# A helical minibinder against a Devosia GNAT acetyltransferase

The target, a GNAT-family acetyltransferase from Devosia: MGGVLRLRKHLSGPLLAPAWPAGVRLLPVSTVAPEALHAILETAYANGFGSVPAFADWWLSITSDEEYDPALVFIAADETDQPIGLALCWTGGFIKDIAVSQPWRGKGIGESLLHAVFAAFKHRGLEHVDLKVMAANAPAICLYHRVGMVEVAL

The starting binder: DDEEDEDDSPEVRAFKRALRRIRKELVEEYRKELLREARARNDELDSEQIEAIKVEVLAYQAMLKAEQSRLLLARFGVDDDDDSSDQ

Predicted starting complex, target first:
Amino acid sequence: MGGVLRLRKHLSGPLLAPAWPAGVRLLPVSTVAPEALHAILETAYANGFGSVPAFADWWLSITSDEEYDPALVFIAADETDQPIGLALCWTGGFIKDIAVSQPWRGKGIGESLLHAVFAAFKHRGLEHVDLKVMAANAPAICLYHRVGMVEVAL
Amino acid sequence: DDEEDEDDSPEVRAFKRALRRIRKELVEEYRKELLREARARNDELDSEQIEAIKVEVLAYQAMLKAEQSRLLLARFGVDDDDDSSDQ
């Protein structure tokens, strides 16, 4: 029951396009204060599983990683350009973090972020995209299964 | 994240992977050292200070990449600097 699962999306088949709720769109990371992205992750982990380093440690670690690419930071924002969701990915085909702020959960934003991620990696020629998730996180696992991710060996 | 060109021999691919892992570890330790030194002078870092540290870390990474390319050439005769615009 405890433990971590590795899930994989195979990109060889047809992919669904993102379907954003009204007023929600993607923003480039260059247009967003990185503190706002950190806040989404801090809130997502506040009562849950895991932790986020302090902002400076976190942002330096992310932006100085060899697999960092600003085009693989997916930011969902509301009609006032407030960030409300994030998928942070490594160039090798890994979703490092994905989170939707609590007021916006249950509206399909997480699913749409995943479809945007899958499309981006397929365009780059990757055969699959992976993530890790705690086995106890049933809502997240349900979402990942719904978008076509399957369990693989750790 | 250590996949290489299919033209490389298994030995060259393994060596490239080892070099990348070593580089990642060295860069991580350097980043931590720079943060530690900056915090010894200030309890909080502003965005300008964070950006300056990032520039230093990326410069160190580039230096390590150059050194590792020279090691590959010396050991296997493999040229790993072909990401220039002359190709």

The site is a mostly helical stretch of the target, from Ala56 to Glu67. Its Leu60 offers a hydrophobic surface, flanked by acidic Asp57 on one side and by Thr63, Ser64 and the acidic Glu66 and Glu67 on the other.

The binder covers it with two helices. Helix 1 packs Arg31 and Leu35 against the target's Leu60 and forms salt bridges through Arg23, Lys24 and Arg39. Helix 2 contributes Ile50, Ile53, Lys54, Val57, Leu58 and Gln61.

Every structure and binding effect described here is computed, not measured. Each trial modifies the incumbent, the best design so far, and is compared with it.

## Helix 1 and the N-terminal tail

Trial 1 changes the binder's Lys24 to Leu, replacing a residue that forms a salt bridge with the target's Glu67. Predicted binding is probably down, and the change is dropped. The variant has no reliable placement on the target. Leucine cannot pair with a carboxylate, which may make it a poor neighbour for this acidic loop.

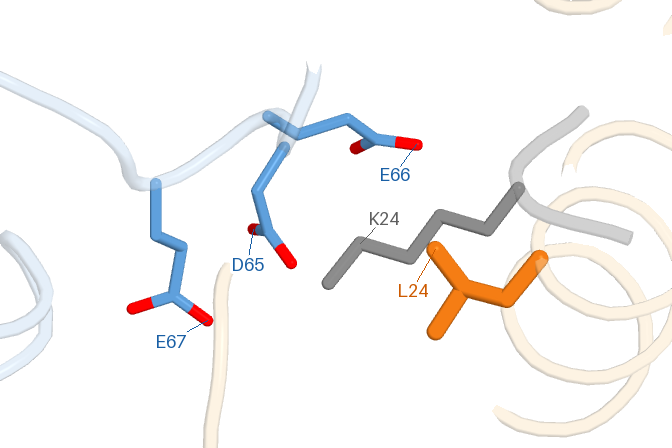
Lys24 to Leu near the target's Asp65, Glu66 and Glu67, with the old side chain gray, the new one orange and target residues blue. The close-ups each come from a single predicted structure, whose polar contacts are dashed; a bond that most other predictions lack is treated as absent in the text.

Trial 2 changes Arg31 to Phe, where the binder's arginine lies against the target's Leu60 and Ser61. With Phe31, predicted binding weakens, so Arg31 stays. Again no dependable complex emerges. Arginine combines a flexible hydrocarbon stem with a polar tip, and a rigid ring may be unable to suit both a leucine and a serine.

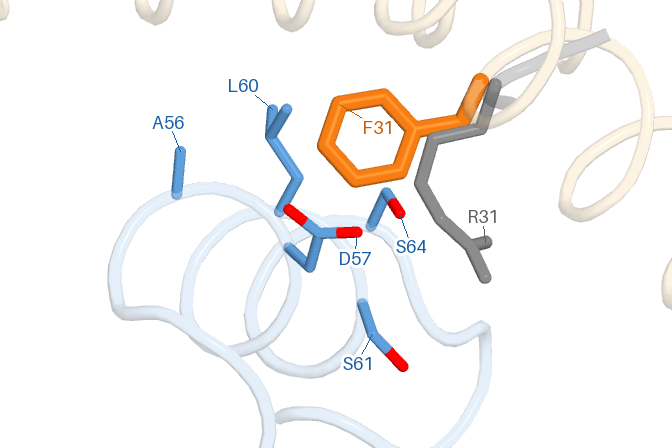
Arg31 to Phe, overlaid on the earlier pose, by the target's Leu60 and Ser61.

Trial 3 changes Glu3 to Arg in the binder's acidic tail, which has no lasting contact with the target. Modelled binding improves greatly, and this becomes the incumbent. Arg3 finds no stable partner either, while the binder's Lys24 loses its bridge to Glu67 and its Lys54 leaves Thr63. The contacts do not explain the gain, though a less negative tail might be repelled less by an acidic site.

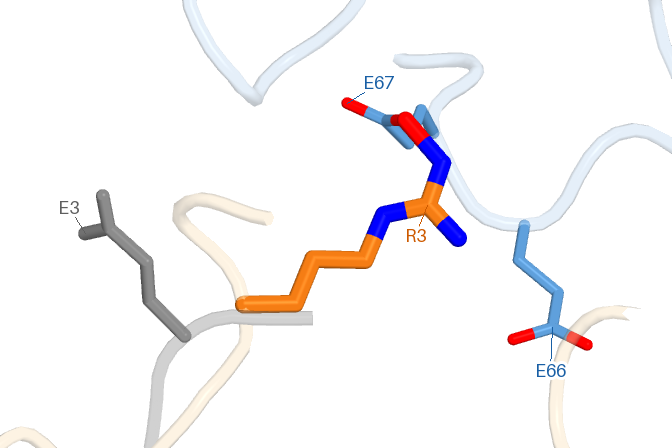
Glu3 to Arg, with the target's Glu66 and Glu67.

## Around the target's Glu66

Trial 4 changes the binder's Gln61 to Arg. In the incumbent, this glutamine hydrogen-bonds to the backbone of the target's Ser64 and rests against Glu66. The variant is predicted to fall far short of the incumbent and is set aside. Its position on the target is uncertain, so there are no contacts to explain why; a positive charge beside Glu66 is apparently not enough.

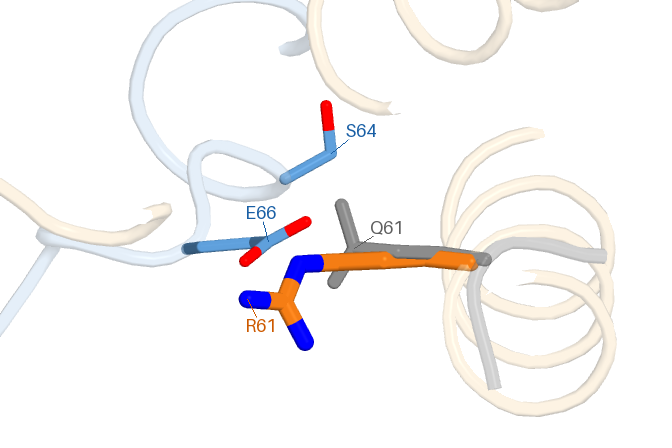
Gln61 to Arg, overlaid on the earlier pose, by the target's Ser64 and Glu66.

Trial 5 pairs Leu45 to Thr with Lys65 to Ala. The binder's Leu45, in the loop between the helices, grazes the target's Ala56, and its Lys65 leans on Glu66. Here the prediction is sharply down, and neither change is kept. No convincing pose forms. Losing a hydrophobic loop residue or a positive charge near Glu66 could be responsible, but the pair cannot be separated.

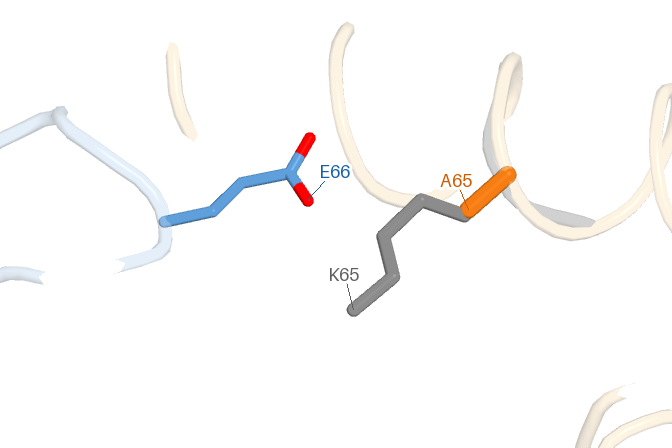
Lys65 to Ala, overlaid on the earlier pose, by the target's Glu66.

## Facing the target's Leu60

Trial 6 changes the binder's Leu35, which packs against the target's Asp57 and Leu60, to Ile. With this change, computed binding holds steady, and the incumbent stands. Ile35 touches the same residues, and the binder's Leu45 now settles against Ala56. An aliphatic side chain of the same size seems to do the same job.

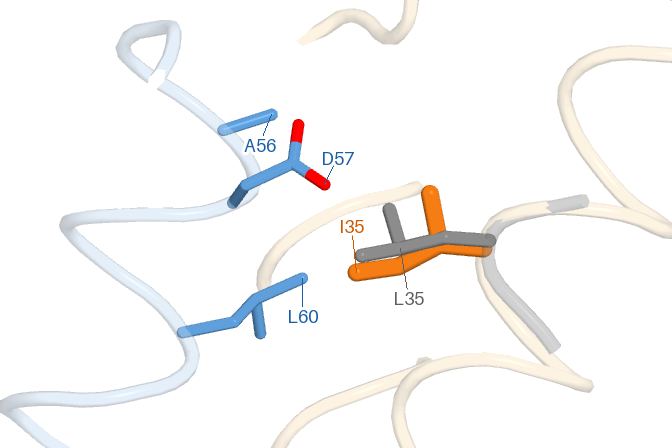
Leu35 to Ile, with the target's Ala56, Asp57 and Leu60.

Trial 7 revisits Arg31 to Phe, now in the binder carrying Arg3, where Arg31 still lies across the target's Leu60 and Ser61. Predicted binding worsens greatly, and the arginine is retained. The complex is once more poorly defined. Seeing this in both backgrounds suggests that hydrophobic bulk cannot stand in for arginine here.

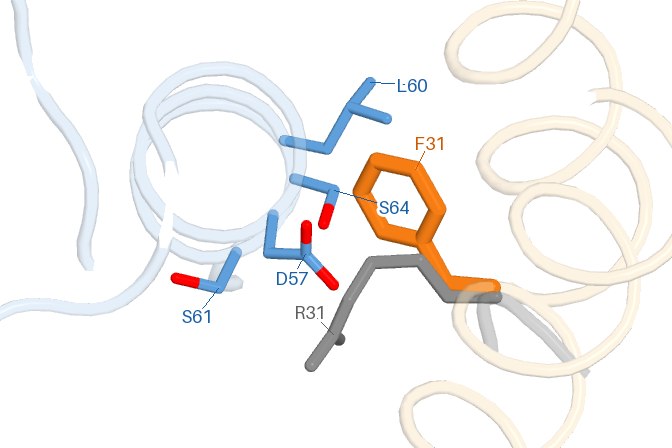
Arg31 to Phe, overlaid on the earlier pose, by the target's Asp57, Leu60, Ser61 and Ser64.

Trial 8 combines Arg31 to Glu with Leu45 to Thr, altering the binder's contacts with the target's Leu60 and Ser61 and its light touch on Ala56. The variant is expected to bind far less well than the incumbent and is discarded. It has no trustworthy pose. Glutamate would bring negative charge near the target's Asp57, but Thr45 also appeared in trial 5, so neither change can take the blame alone.

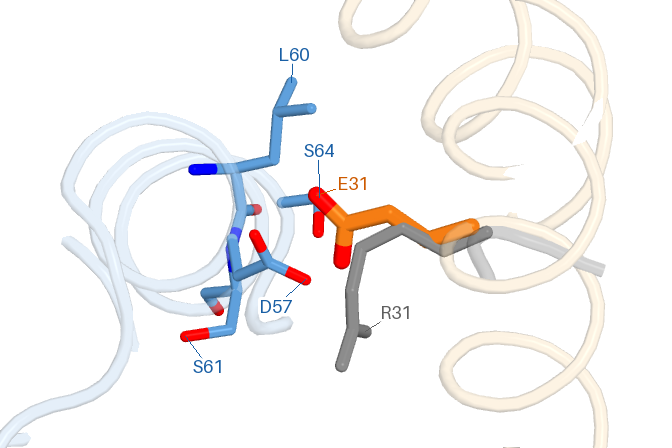
Arg31 to Glu, overlaid on the earlier pose, by the target's Asp57, Leu60 and Ser61.

## Along helix 2

Trial 9 changes the binder's Gln61 to Phe, at the position that meets the target's Ser64 backbone and Glu66. The computed call is steeply down, so Gln61 remains. The binder cannot be placed with confidence. A phenyl ring cannot make the hydrogen bond, which may contribute, although arginine can and also fared badly in trial 4.

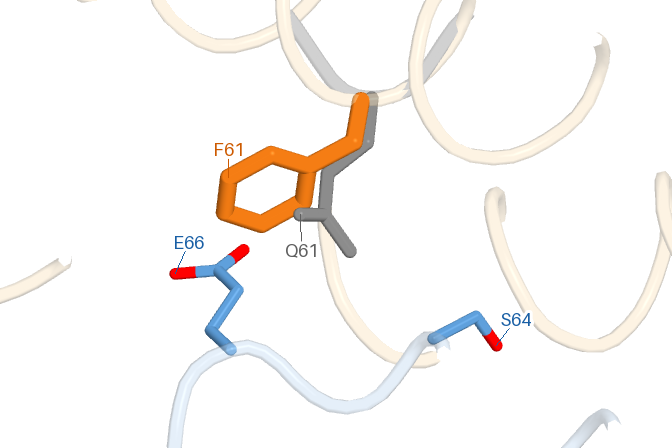
Gln61 to Phe, overlaid on the earlier pose, by the target's Ser64 and Glu66.

Trial 10 makes Ser47 to Arg together with Gln61 to Arg. The binder's Ser47 has no regular partner, while Gln61 holds the target's Ser64 backbone and Glu66. With both changes, predicted binding improves, giving a new incumbent.

Arg47 reaches a fresh patch of the target, packing against Pro34 and forming a salt bridge with Glu35, and Arg61 keeps the glutamine's contacts. This variant differs from that of trial 4 only at position 47, so Arg47 makes the difference when Arg61 is present, perhaps by anchoring the start of the helix. Whether Arg61 adds anything over glutamine is unknown.

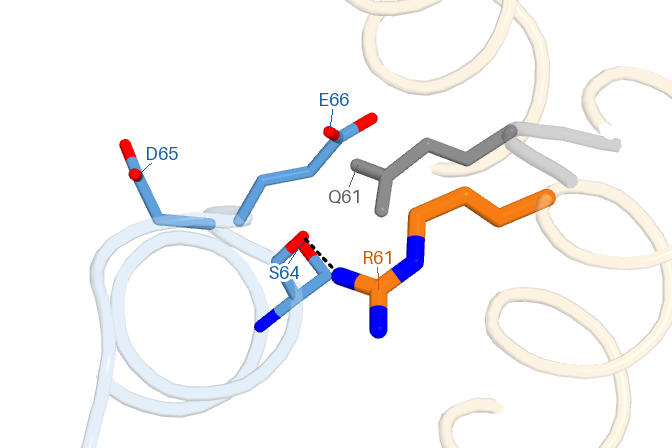
Gln61 to Arg, with the target's Ser64, Asp65 and Glu66.

Trial 11 changes the binder's Arg47, the partner of the target's Pro34 and Glu35, to Met. Modelled binding holds, and the incumbent keeps Arg47. Methionine gives up those contacts and packs against the target's Phe55 instead. The salt bridge therefore looks replaceable: what may matter is a side chain long enough to reach the target.

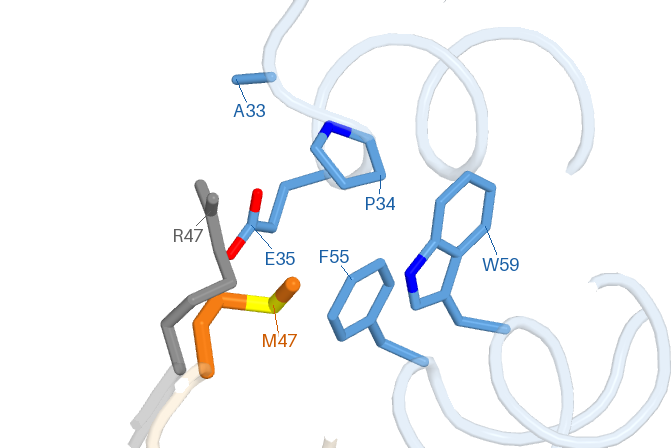
Arg47 to Met, with the target's Pro34, Glu35 and Phe55.

Trial 12 changes the binder's Lys54, now resting on the target's Leu60, to Leu. The variant is predicted to outperform the incumbent and replaces it. Leu54 keeps the Leu60 contact and also packs against Thr63 and Ser64. The lysine had no salt bridge here, and a branched hydrophobic side chain probably fits this uncharged surface more snugly.

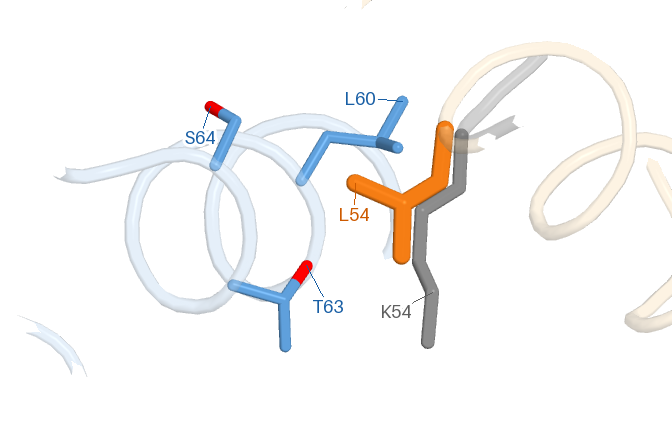
Lys54 to Leu, with the target's Leu60, Thr63 and Ser64.

## The tails and the central packing

Trial 13 changes Ser85 to Leu in the binder's C-terminal tail, which makes no persistent contact with the target. The prediction puts binding far down, and Ser85 stays. Leu85 does not engage the target either, yet the binder shifts position. Local contacts offer no explanation.

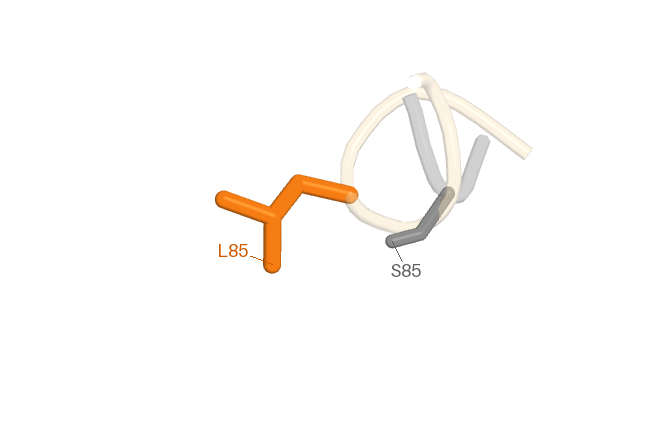
Ser85 to Leu, with no target residue close enough to draw.

Trial 14 joins Leu35 to Tyr with Ile53 to Val. Both original binder residues pack against the target's Leu60, and Leu35 also touches Asp57. With this pair, predicted binding weakens greatly, and both are dropped. The binder moves, and neither new residue keeps a steady contact. Its Arg39 also loses the bridge to Asp57, and its Leu54 comes off Leu60. Tyrosine may crowd the interface, or valine may leave a gap; this trial cannot tell which.

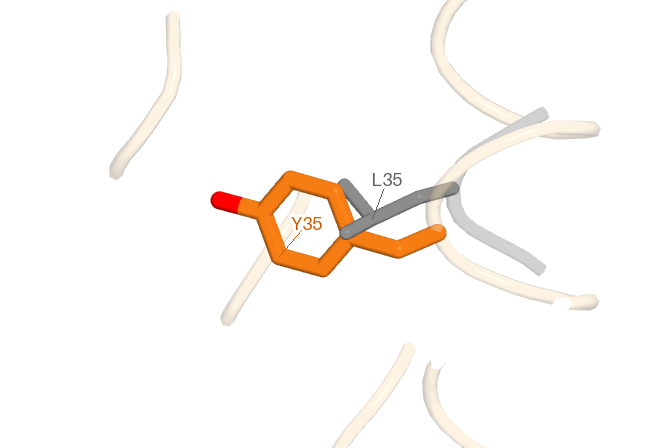
Leu35 to Tyr, with the old binder overlaid on the new pose and no target residue close enough to draw.

Trial 15 changes the binder's Asp2, a tail residue with no settled target contact, to Pro. Computed binding is essentially unchanged, so the incumbent stays. Pro2 also remains unengaged. Removing a negative charge from this tail evidently does not always help, which cautions against a simple charge explanation for Arg3.

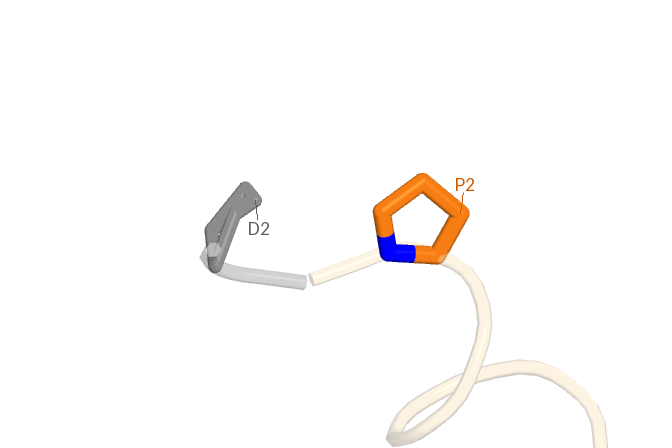
Asp2 to Pro, with the old binder overlaid on the new pose and no target residue close enough to draw.

## What this target wants from a binder

The best design comes from trial 12 and carries Glu3 to Arg, Ser47 to Arg, Lys54 to Leu and Gln61 to Arg. It is predicted to bind far better than the starting binder, with a confidently modelled interface.

Its sequence: DDREDEDDSPEVRAFKRALRRIRKELVEEYRKELLREARARNDELDREQIEAILVEVLAYRAMLKAEQSRLLLARFGVDDDDDSSDQ

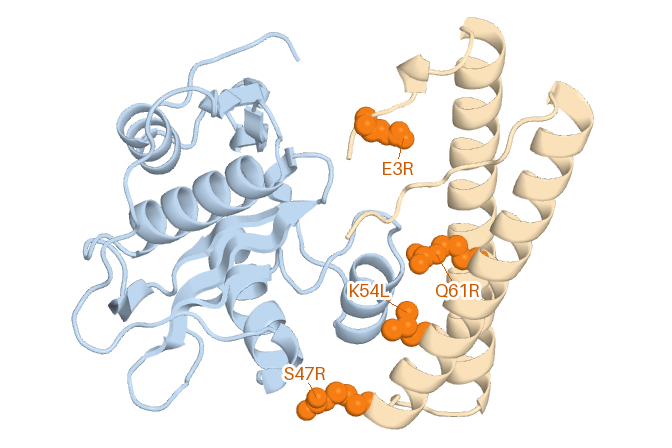
The final complex, with the target pale blue, the binder pale orange and the side chains that differ from the start as orange spheres.

The predictions favor aliphatic packing around the target's Leu60, supplied by binder positions 35, 50, 53 and 54. Leucine or isoleucine serves at 35, and leucine is preferred to lysine at 54. The binder's Ile50 extends this packing to Phe55 and Ala56, and its Leu58 to Ser64.

Around that centre, the modelled binder uses long, mostly basic side chains. Arg31 lies across the target's Leu60 and Ser61, while Arg23 and Arg39, neither of them varied, pair with Glu66 and Asp57. Position 47 does well with arginine reaching Glu35 or methionine reaching Phe55. Position 61 hydrogen-bonds to the target's Ser64 backbone through glutamine or arginine, though arginine is favored only alongside a long residue at 47. Arg3 is worth keeping, even though its benefit is unexplained.

The predictions argue against phenylalanine at binder positions 31 or 61, leucine at 85 and probably leucine at 24. They also disfavor Tyr35 with Val53, and Thr45 with either Glu31 or Ala65, although those changes are tested only in pairs.